# Nanobody variants against a Halobacillus flavodoxin-like protein

The target was a flavodoxin-like domain-containing protein from Halobacillus.

Target sequence: MKTIIIYATKHGSTEKAVQLLKEQLASEVEIVNVKNVRGVDLEEYDHVILGGPIYMGRLHKKILAYVYNHLDTLLQKRVGLFICAGVEDLFVQEEELEEAFPYELYVHAVVKEVFGYEFDFRKLSAFEKMTLRARGIEGSVSKLSPPVIKQFAHTIEG

Starting nanobody, numbered sequentially along the chain: EVQLVESGGGLVQAGGSLGLSCSASGLPVSEVSMGWYRQAPGKQREFVARIWIDGGTKYADTVKGRFTISRDNAKNTVYLQMNSLKPEDTAVYYCSSELFIAIGYWGQGTLVTVSS

Predicted complex (target, then binder):
Amino acid sequence: MKTIIIYATKHGSTEKAVQLLKEQLASEVEIVNVKNVRGVDLEEYDHVILGGPIYMGRLHKKILAYVYNHLDTLLQKRVGLFICAGVEDLFVQEEELEEAFPYELYVHAVVKEVFGYEFDFRKLSAFEKMTLRARGIEGSVSKLSPPVIKQFAHTIEG
Amino acid sequence: EVQLVESGGGLVQAGGSLGLSCSASGLPVSEVSMGWYRQAPGKQREFVARIWIDGGTKYADTVKGRFTISRDNAKNTVYLQMNSLKPEDTAVYYCSSELFIAIGYWGQGTLVTVSS
Repeated sequence: MKTIIIYATKHGSTEKAVQLLKEQLASEVEIVNVKNVRGVDLEEYDHVILGGPIYMGRLHKKILAYVYNHLDTLLQKRVGLFICAGVEDLFVQEEELEEAFPYELYVHAVVKEVFGYEFDFRKLSAFEKMTLRARGIEGSVSKLSPPVIKQFAHTIEG
Repeated sequence: EVQLVESGGGLVQAGGSLGLSCSASGLPVSEVSMGWYRQAPGKQREFVARIWIDGGTKYADTVKGRFTISRDNAKNTVYLQMNSLKPEDTAVYYCSSELFIAIGYWGQGTLVTVSS
């Protein structure tokens, strides 16, 4: 069994989530940042996992573009979908997950989850820092959900 | 510092129309995703509408064709035009915003009551 994780990241926000996911997978895992996805042949993989951060209410544009460009191929694969998101309201999180991907792919995927979020405060813009400080957040945060990531891995492989 | 203030709620008869406004301060509505949610008594909060930076929109199936979200960047305000109102639309309506990494803000809500 061979798995590829194709991901996007902003400010490094998704890297740890992807590494935690790899640690839970029993298959041979390749991790590819979507900026470096040129030359990848999806036919080589049994499982395809796709995800990235939500930015301004939308999935990272590069991963969304990849999904649209390969939609027909992805609909023929066993697919897992994830987002990294910081909205705490569960109904908003679920809406963002469904919204993030083309509906056909969302329904097709065998597992789709919100992995939580993290960010390095030092890498944020002044505007981003200001909005977080208004929420009482003044430093780097890691609120990833390891139990969710573990269950995601079991589901895609089961 | 960041505030979202809803207005325009009130009592309206079924079949009628009502326009809601969400005035933002400390946050340019042109730089973020803005949305409307609602919560009826004894029910969970539910999605109503969203407008993204590029002007794209999405609506809940229960309001599609009846409600319109729009934005006026000069007034830093987001609107929800509600037409063909039904008693089931009775709820407190909340304006929302999302920033990078989806950390969001909520308004205090405005009550809409639709009488039969």

All structures and binding effects here were computed, and none was measured.

## 1. Gly26 to Ser

Gly26, in the binder's CDR1, had no steady contact with the target. The predicted effect of Ser on binding, judged against the starting design, was neutral. Ser26 made no steady contact either, which probably explains the tolerance. The starting design was kept.

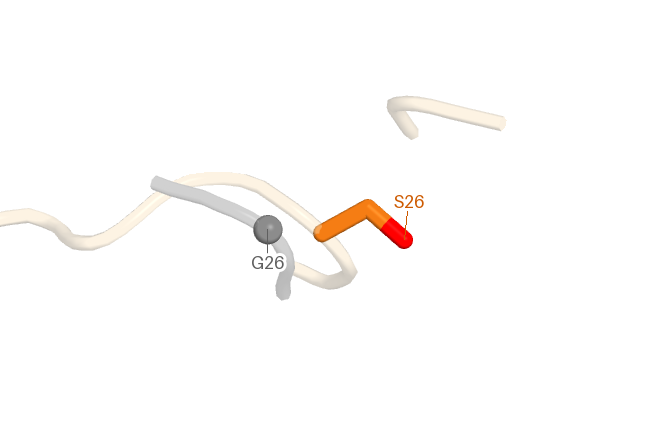
Gly26 to Ser, with the old residue gray and the new one orange; target residues, blue in close-ups, are too distant to appear. Here and below, any dashes link polar atoms that lie close in one sampled model; the description keeps to bonds found in a majority of the models.

## 2. Ser33 to Leu, Asp54 to Gly, Phe100 to His, Tyr105 to Phe

Ser33 (CDR1) grazed target Met56 and Gly57, and Asp54 (CDR2) formed a salt bridge with target Arg58. In CDR3, Phe100 lay against target Tyr55, Leu124 and Glu128, while Tyr105 met target Arg135 and hydrogen-bonded to the Thr131 backbone.

With these substitutions, the complex was expected to form less readily. No reliable binding arrangement emerged. Losing a charge and a hydroxyl may have contributed, but no substitution was isolated, and all were dropped.

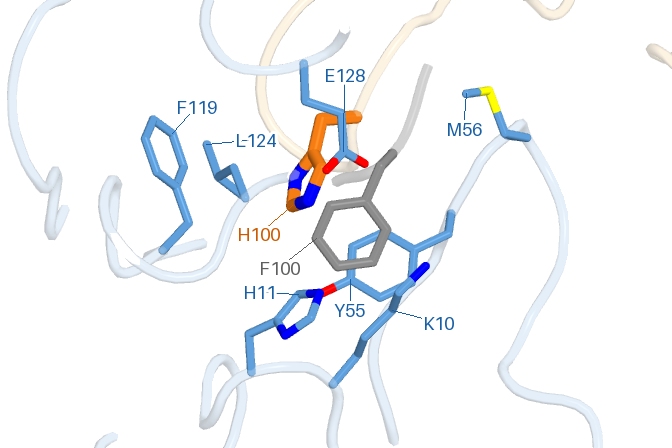
Phe100 to His, with target Tyr55, Met56, Leu124 and Glu128.

## 3. Trp52 to Tyr, Ile53 to Trp, Phe100 to Pro, Ile101 to Phe

In CDR2, Trp52 hydrogen-bonded to the target's Gly57 backbone and touched Arg58 and Glu99, while Ile53 met target Met56. In CDR3, Phe100 contacted target Tyr55, Leu124 and Glu128. Ile101 touched target Tyr117 and made backbone hydrogen bonds with Ile54 and Gly86.

In the model, this variant bound far better and became the best design so far. Tyr52 rested on target Gly57 and Arg58, and Trp53 covered Tyr55 and Met56. Pro100 nestled among target Tyr55, Met56, Phe127, Glu128 and Thr131, while Phe101 reached His11, Tyr55, Phe119 and Leu124. Better filling of this aromatic-rich surface, perhaps with a stiffer CDR3, could explain the gain, though credit belongs to the group.

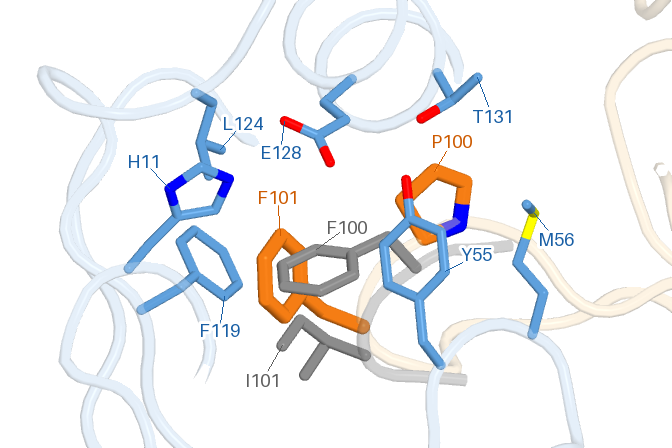
Ile101 to Phe and Phe100 to Pro, with target Tyr55, Met56, Phe119 and Leu124.

## 4. Ser33 to Asn, Tyr52 to Ala, Ile103 to Ser, Tyr105 to Phe

Ser33 now hydrogen-bonded to the target's Met56 backbone, and Tyr52 lay on target Gly57 and Arg58. In CDR3, Ile103 brushed target Gly86 and Arg135, which Tyr105 also touched.

The predicted effect, against the best design so far, was a large reduction in binding. The variant could not be placed confidently and was discarded. Removing the Tyr52 ring or disturbing the Ser33 bond were possible, inseparable causes.

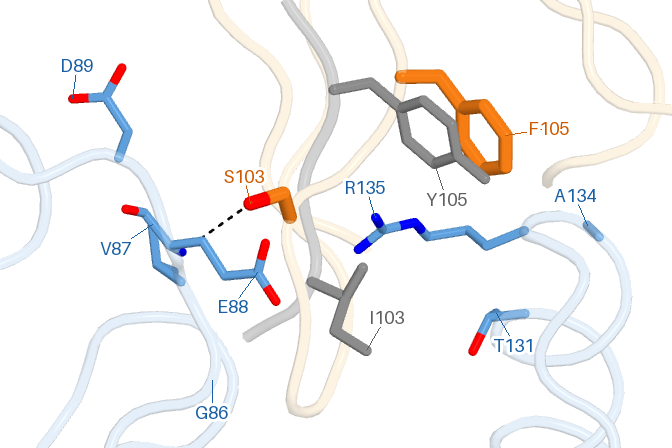
Ile103 to Ser and Tyr105 to Phe, with target Gly86, Thr131 and Arg135.

## 5. Leu99 to Val

Leu99, in CDR3, rested against target Thr131. With Val there, the complex was expected to form less readily, so Leu stayed. Val99 still touched Thr131, but Pro100 lost target Phe127 and Thr131, and Trp53 lost Tyr55. Branching beside the backbone may have shifted the loop, at a cost that new hydrogen bonds elsewhere did not repay.

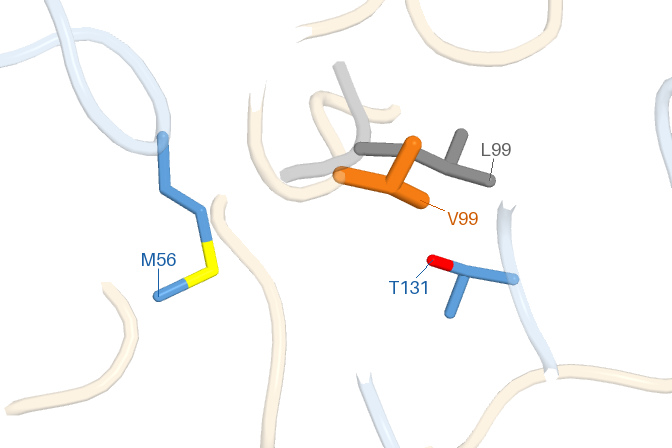
Leu99 to Val, with target Met56 and Thr131.

## 6. Ile103 to Val

Ile103 only skimmed target Gly86 and Arg135. The modelled binder bound about equally well with Val. Val103 leaned on Arg135, and the deleted methyl group apparently mattered little. Ile was retained.

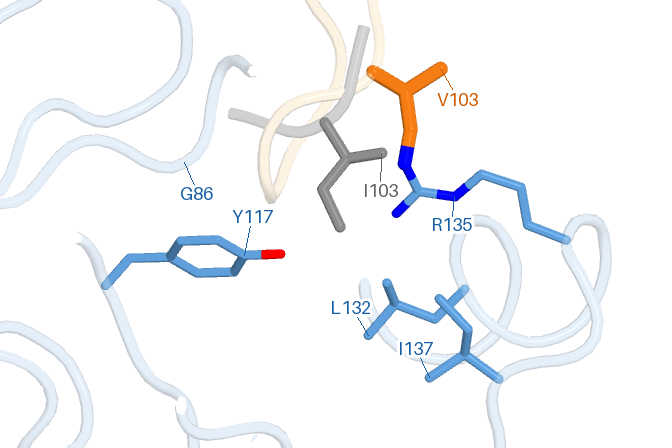
Ile103 to Val, with target Gly86, Leu132 and Arg135.

## 7. Glu98 to Lys

Glu98, in CDR3, touched target Met56 and hydrogen-bonded to the Gly57 backbone, but sat near the like-charged target Glu96. The predicted effect of Lys on binding was an improvement, and it was carried forward.

Lys98 lay along Met56 and Gly57 and formed salt bridges with target Glu95 and Glu96. Binder Arg50 also gained one with target Glu99. Turning repulsion into attraction at this acidic helix was the likely reason.

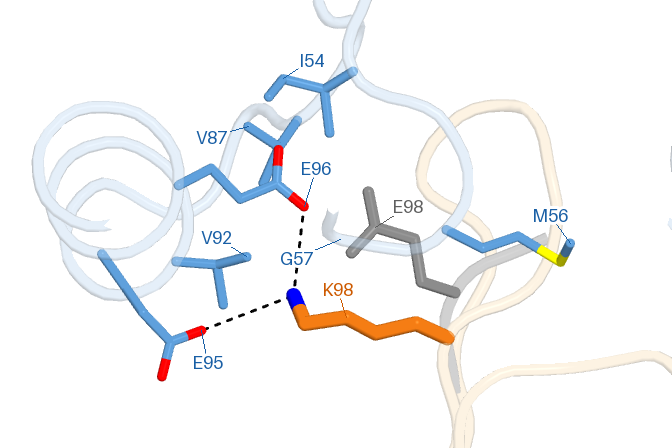
Glu98 to Lys, with target Met56, Gly57, Glu95 and Glu96.

## 8. Ser33 to Arg

Ser33 sat against target Met56, hydrogen-bonded to its backbone. With Arg there, the complex was expected to form far less readily, and Ser stayed. The model found no dependable placement. The site probably lacks room for a larger side chain, consistent with the Leu and Asn variants, although those carried other substitutions.

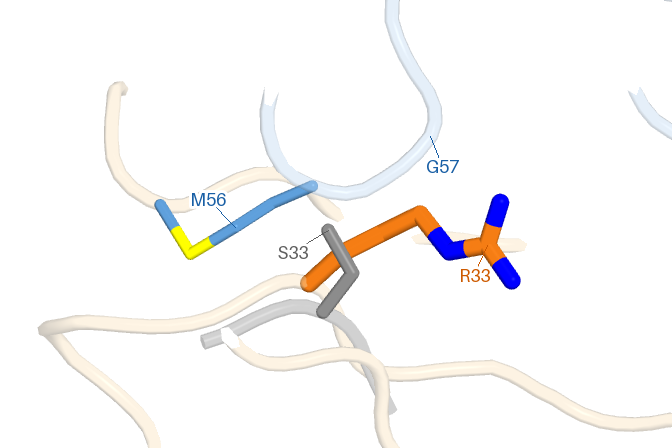
Ser33 to Arg, with target Met56 and Gly57.

## 9. Ile103 to Thr

Ile103 by now contacted target Thr131 and Arg135. With Thr, the binder was predicted to bind better, giving a new best design so far.

Thr103 only lightly touched the target's Gly86–Asp89 loop and Arg135. However, binder Ala102 now met Arg135, the Pro100 backbone hydrogen-bonded to it, and Pro28 gained target Phe127. Since similarly sized Val had been neutral, albeit before Lys98, the hydroxyl may have suited this polar edge and let neighbouring residues settle.

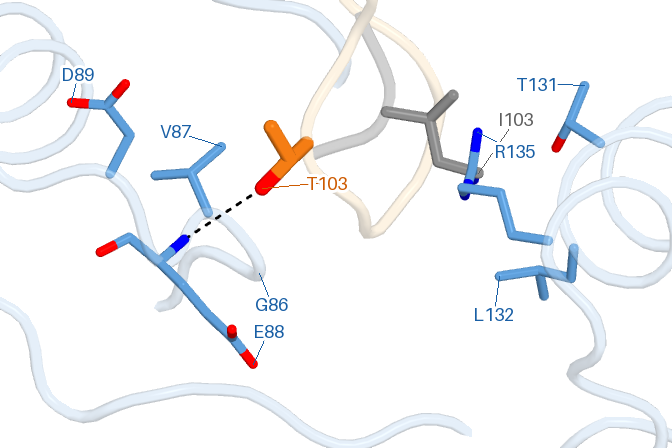
Ile103 to Thr, with the target's Gly86–Asp89 loop and Arg135.

## 10. Gly56 to Asp

The binder's Gly56, in CDR2, grazed target Arg58. The predicted effect of Asp on binding was neutral, and Gly stayed. Asp56 formed salt bridges with target Arg58 and Lys61, but binder Arg50 lost its bridge to Glu95 and Pro100 its bond to Arg135. Gains and losses may have cancelled.

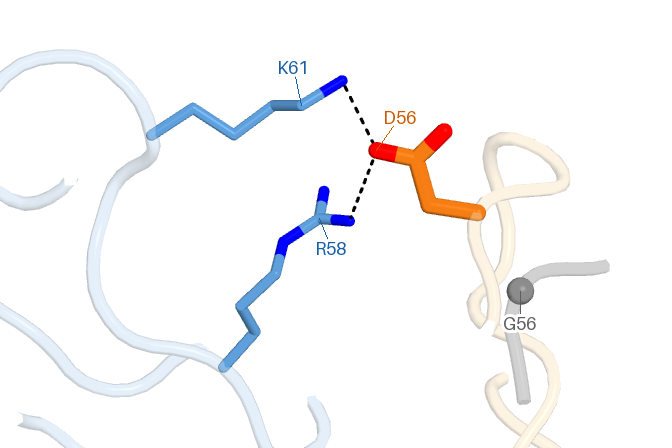
Gly56 to Asp, with target Arg58 and Lys61.

## 11. Ala102 to Leu

Ala102, in CDR3, rested on target Arg135. With Leu there, the complex was expected to form less readily, so Ala stayed. Leu102 additionally reached target Leu132 and Ile137, but binder Arg50 and Lys98 both lost their salt bridges to target Glu95. The bulk may have nudged the binder away from that residue.

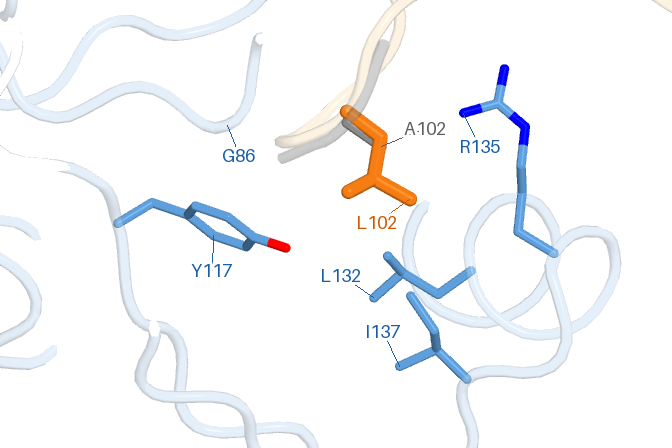
Ala102 to Leu, with target Leu132, Arg135 and Ile137.

## 12. Thr103 to Leu

Thr103 brushed the target's Gly86–Asp89 loop and Arg135. The modelled binder bound worse with Leu, which was not kept. Leu103 pressed on Arg135, and the Pro100 backbone lost its hydrogen bond to that arginine. A larger nonpolar group probably interfered with this arrangement.

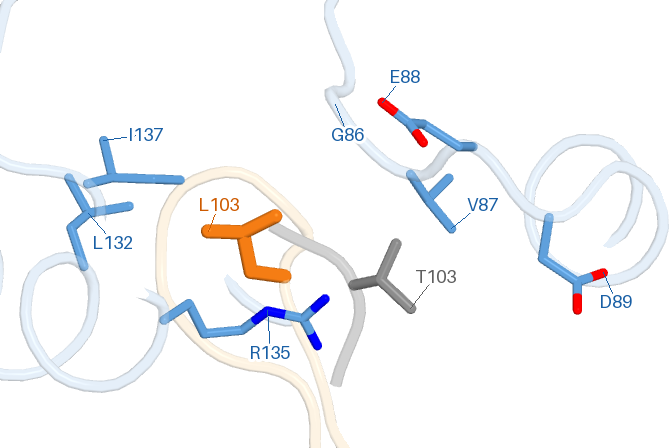
Thr103 to Leu, with the target's Gly86–Asp89 loop, Leu132 and Arg135.

## 13. Leu99 to Asp

Leu99 now lay against target Arg135. The predicted effect of Asp on binding was a large reduction, and Leu stayed. Asp99 formed a salt bridge with Arg135, yet binder Tyr37 and Arg50 lost their polar bonds to target Glu95. Together with the Val result, this suggested that leucine's length and nonpolar shape help seat CDR3.

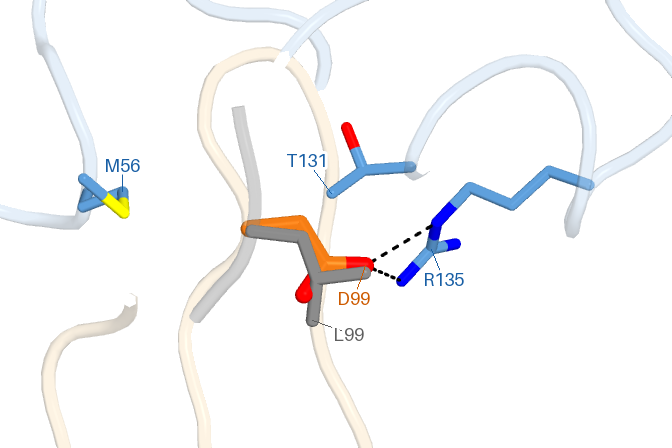
Leu99 to Asp, with target Met56, Thr131 and Arg135.

## 14. Pro28 to Arg, Glu31 to Phe, Pro100 to Leu, Tyr105 to Leu

Pro28 and Glu31, in CDR1, both touched target Phe127. Pro100 contacted target Tyr55, Met56, Phe127, Glu128 and Thr131 and hydrogen-bonded to Arg135, which Tyr105 only skimmed.

With these substitutions, the complex was expected to form far less readily. No credible arrangement emerged, and the variant was dropped. Replacing the well-surrounded Pro100 was one possible cause, untested alone.

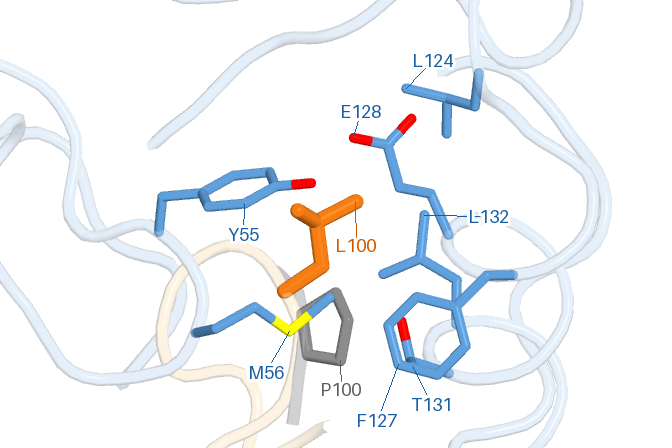
Pro100 to Leu, with target Tyr55, Met56, Phe127 and Thr131.

## 15. Pro28 to Tyr, Val32 to Thr, Tyr52 to Lys, Gly56 to Ser

In CDR1, Pro28 touched target Phe127, and Val32 touched both Phe127 and Met56. In CDR2, Tyr52 lay on target Gly57 and Arg58, while Gly56 grazed Arg58.

This variant was predicted to bind far worse and was discarded. Its placement was uncertain. Lys52 might have repelled Arg58, and Thr32 might have weakened a hydrophobic contact, but neither was isolated.

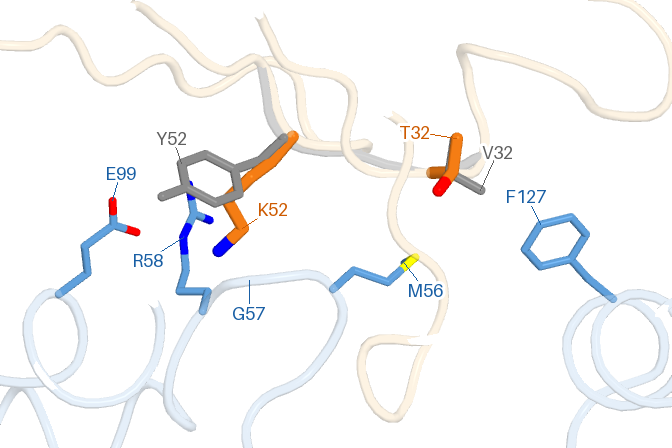
Tyr52 to Lys and Val32 to Thr, laid onto the earlier design's pose, with target Met56, Arg58 and Phe127.

## The best design

Variant 9 was best overall, with a confidently modelled interface and far better predicted binding than the start. It carried Tyr52, Trp53, Lys98, Pro100, Phe101 and Thr103.

Final sequence: EVQLVESGGGLVQAGGSLGLSCSASGLPVSEVSMGWYRQAPGKQREFVARIYWDGGTKYADTVKGRFTISRDNAKNTVYLQMNSLKPEDTAVYYCSSKLPFATGYWGQGTLVTVSS

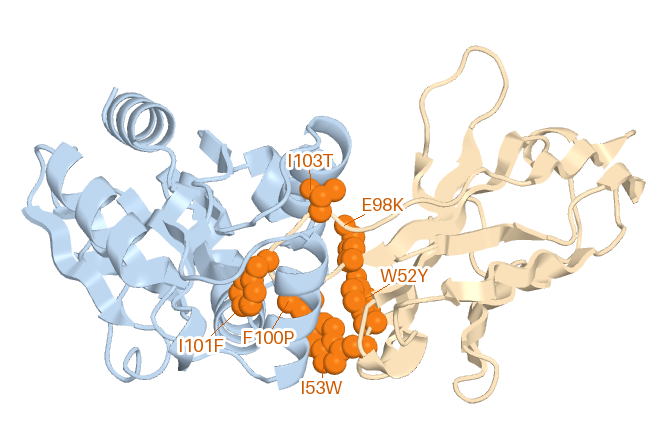
The final complex, with the target pale blue, the binder pale orange and side chains that differ from the start as orange spheres.

## What this target wants

The predictions favored rings against the target's Tyr55, Met56, Phe119, Leu124 and Phe127 surface and the adjoining Gly57 and Arg58. Binder Tyr52, Trp53, Pro100 and Phe101 supplied them, though they were introduced only as a set. The acidic helix bearing target Glu95, Glu96 and Glu99 favored positive charge, from binder Lys98 alongside Arg50.

The models also preferred a small Ser33 at the target's Met56 backbone and, around target Arg135, binder Leu99, a compact Ala102 and a small, polar Thr103. They disfavored Arg at 33, Val or Asp at 99, and Leu at 102 or 103. Added salt bridges or hydrophobic contacts brought no predicted gain when bonds to target Glu95 or Arg135 were lost in exchange.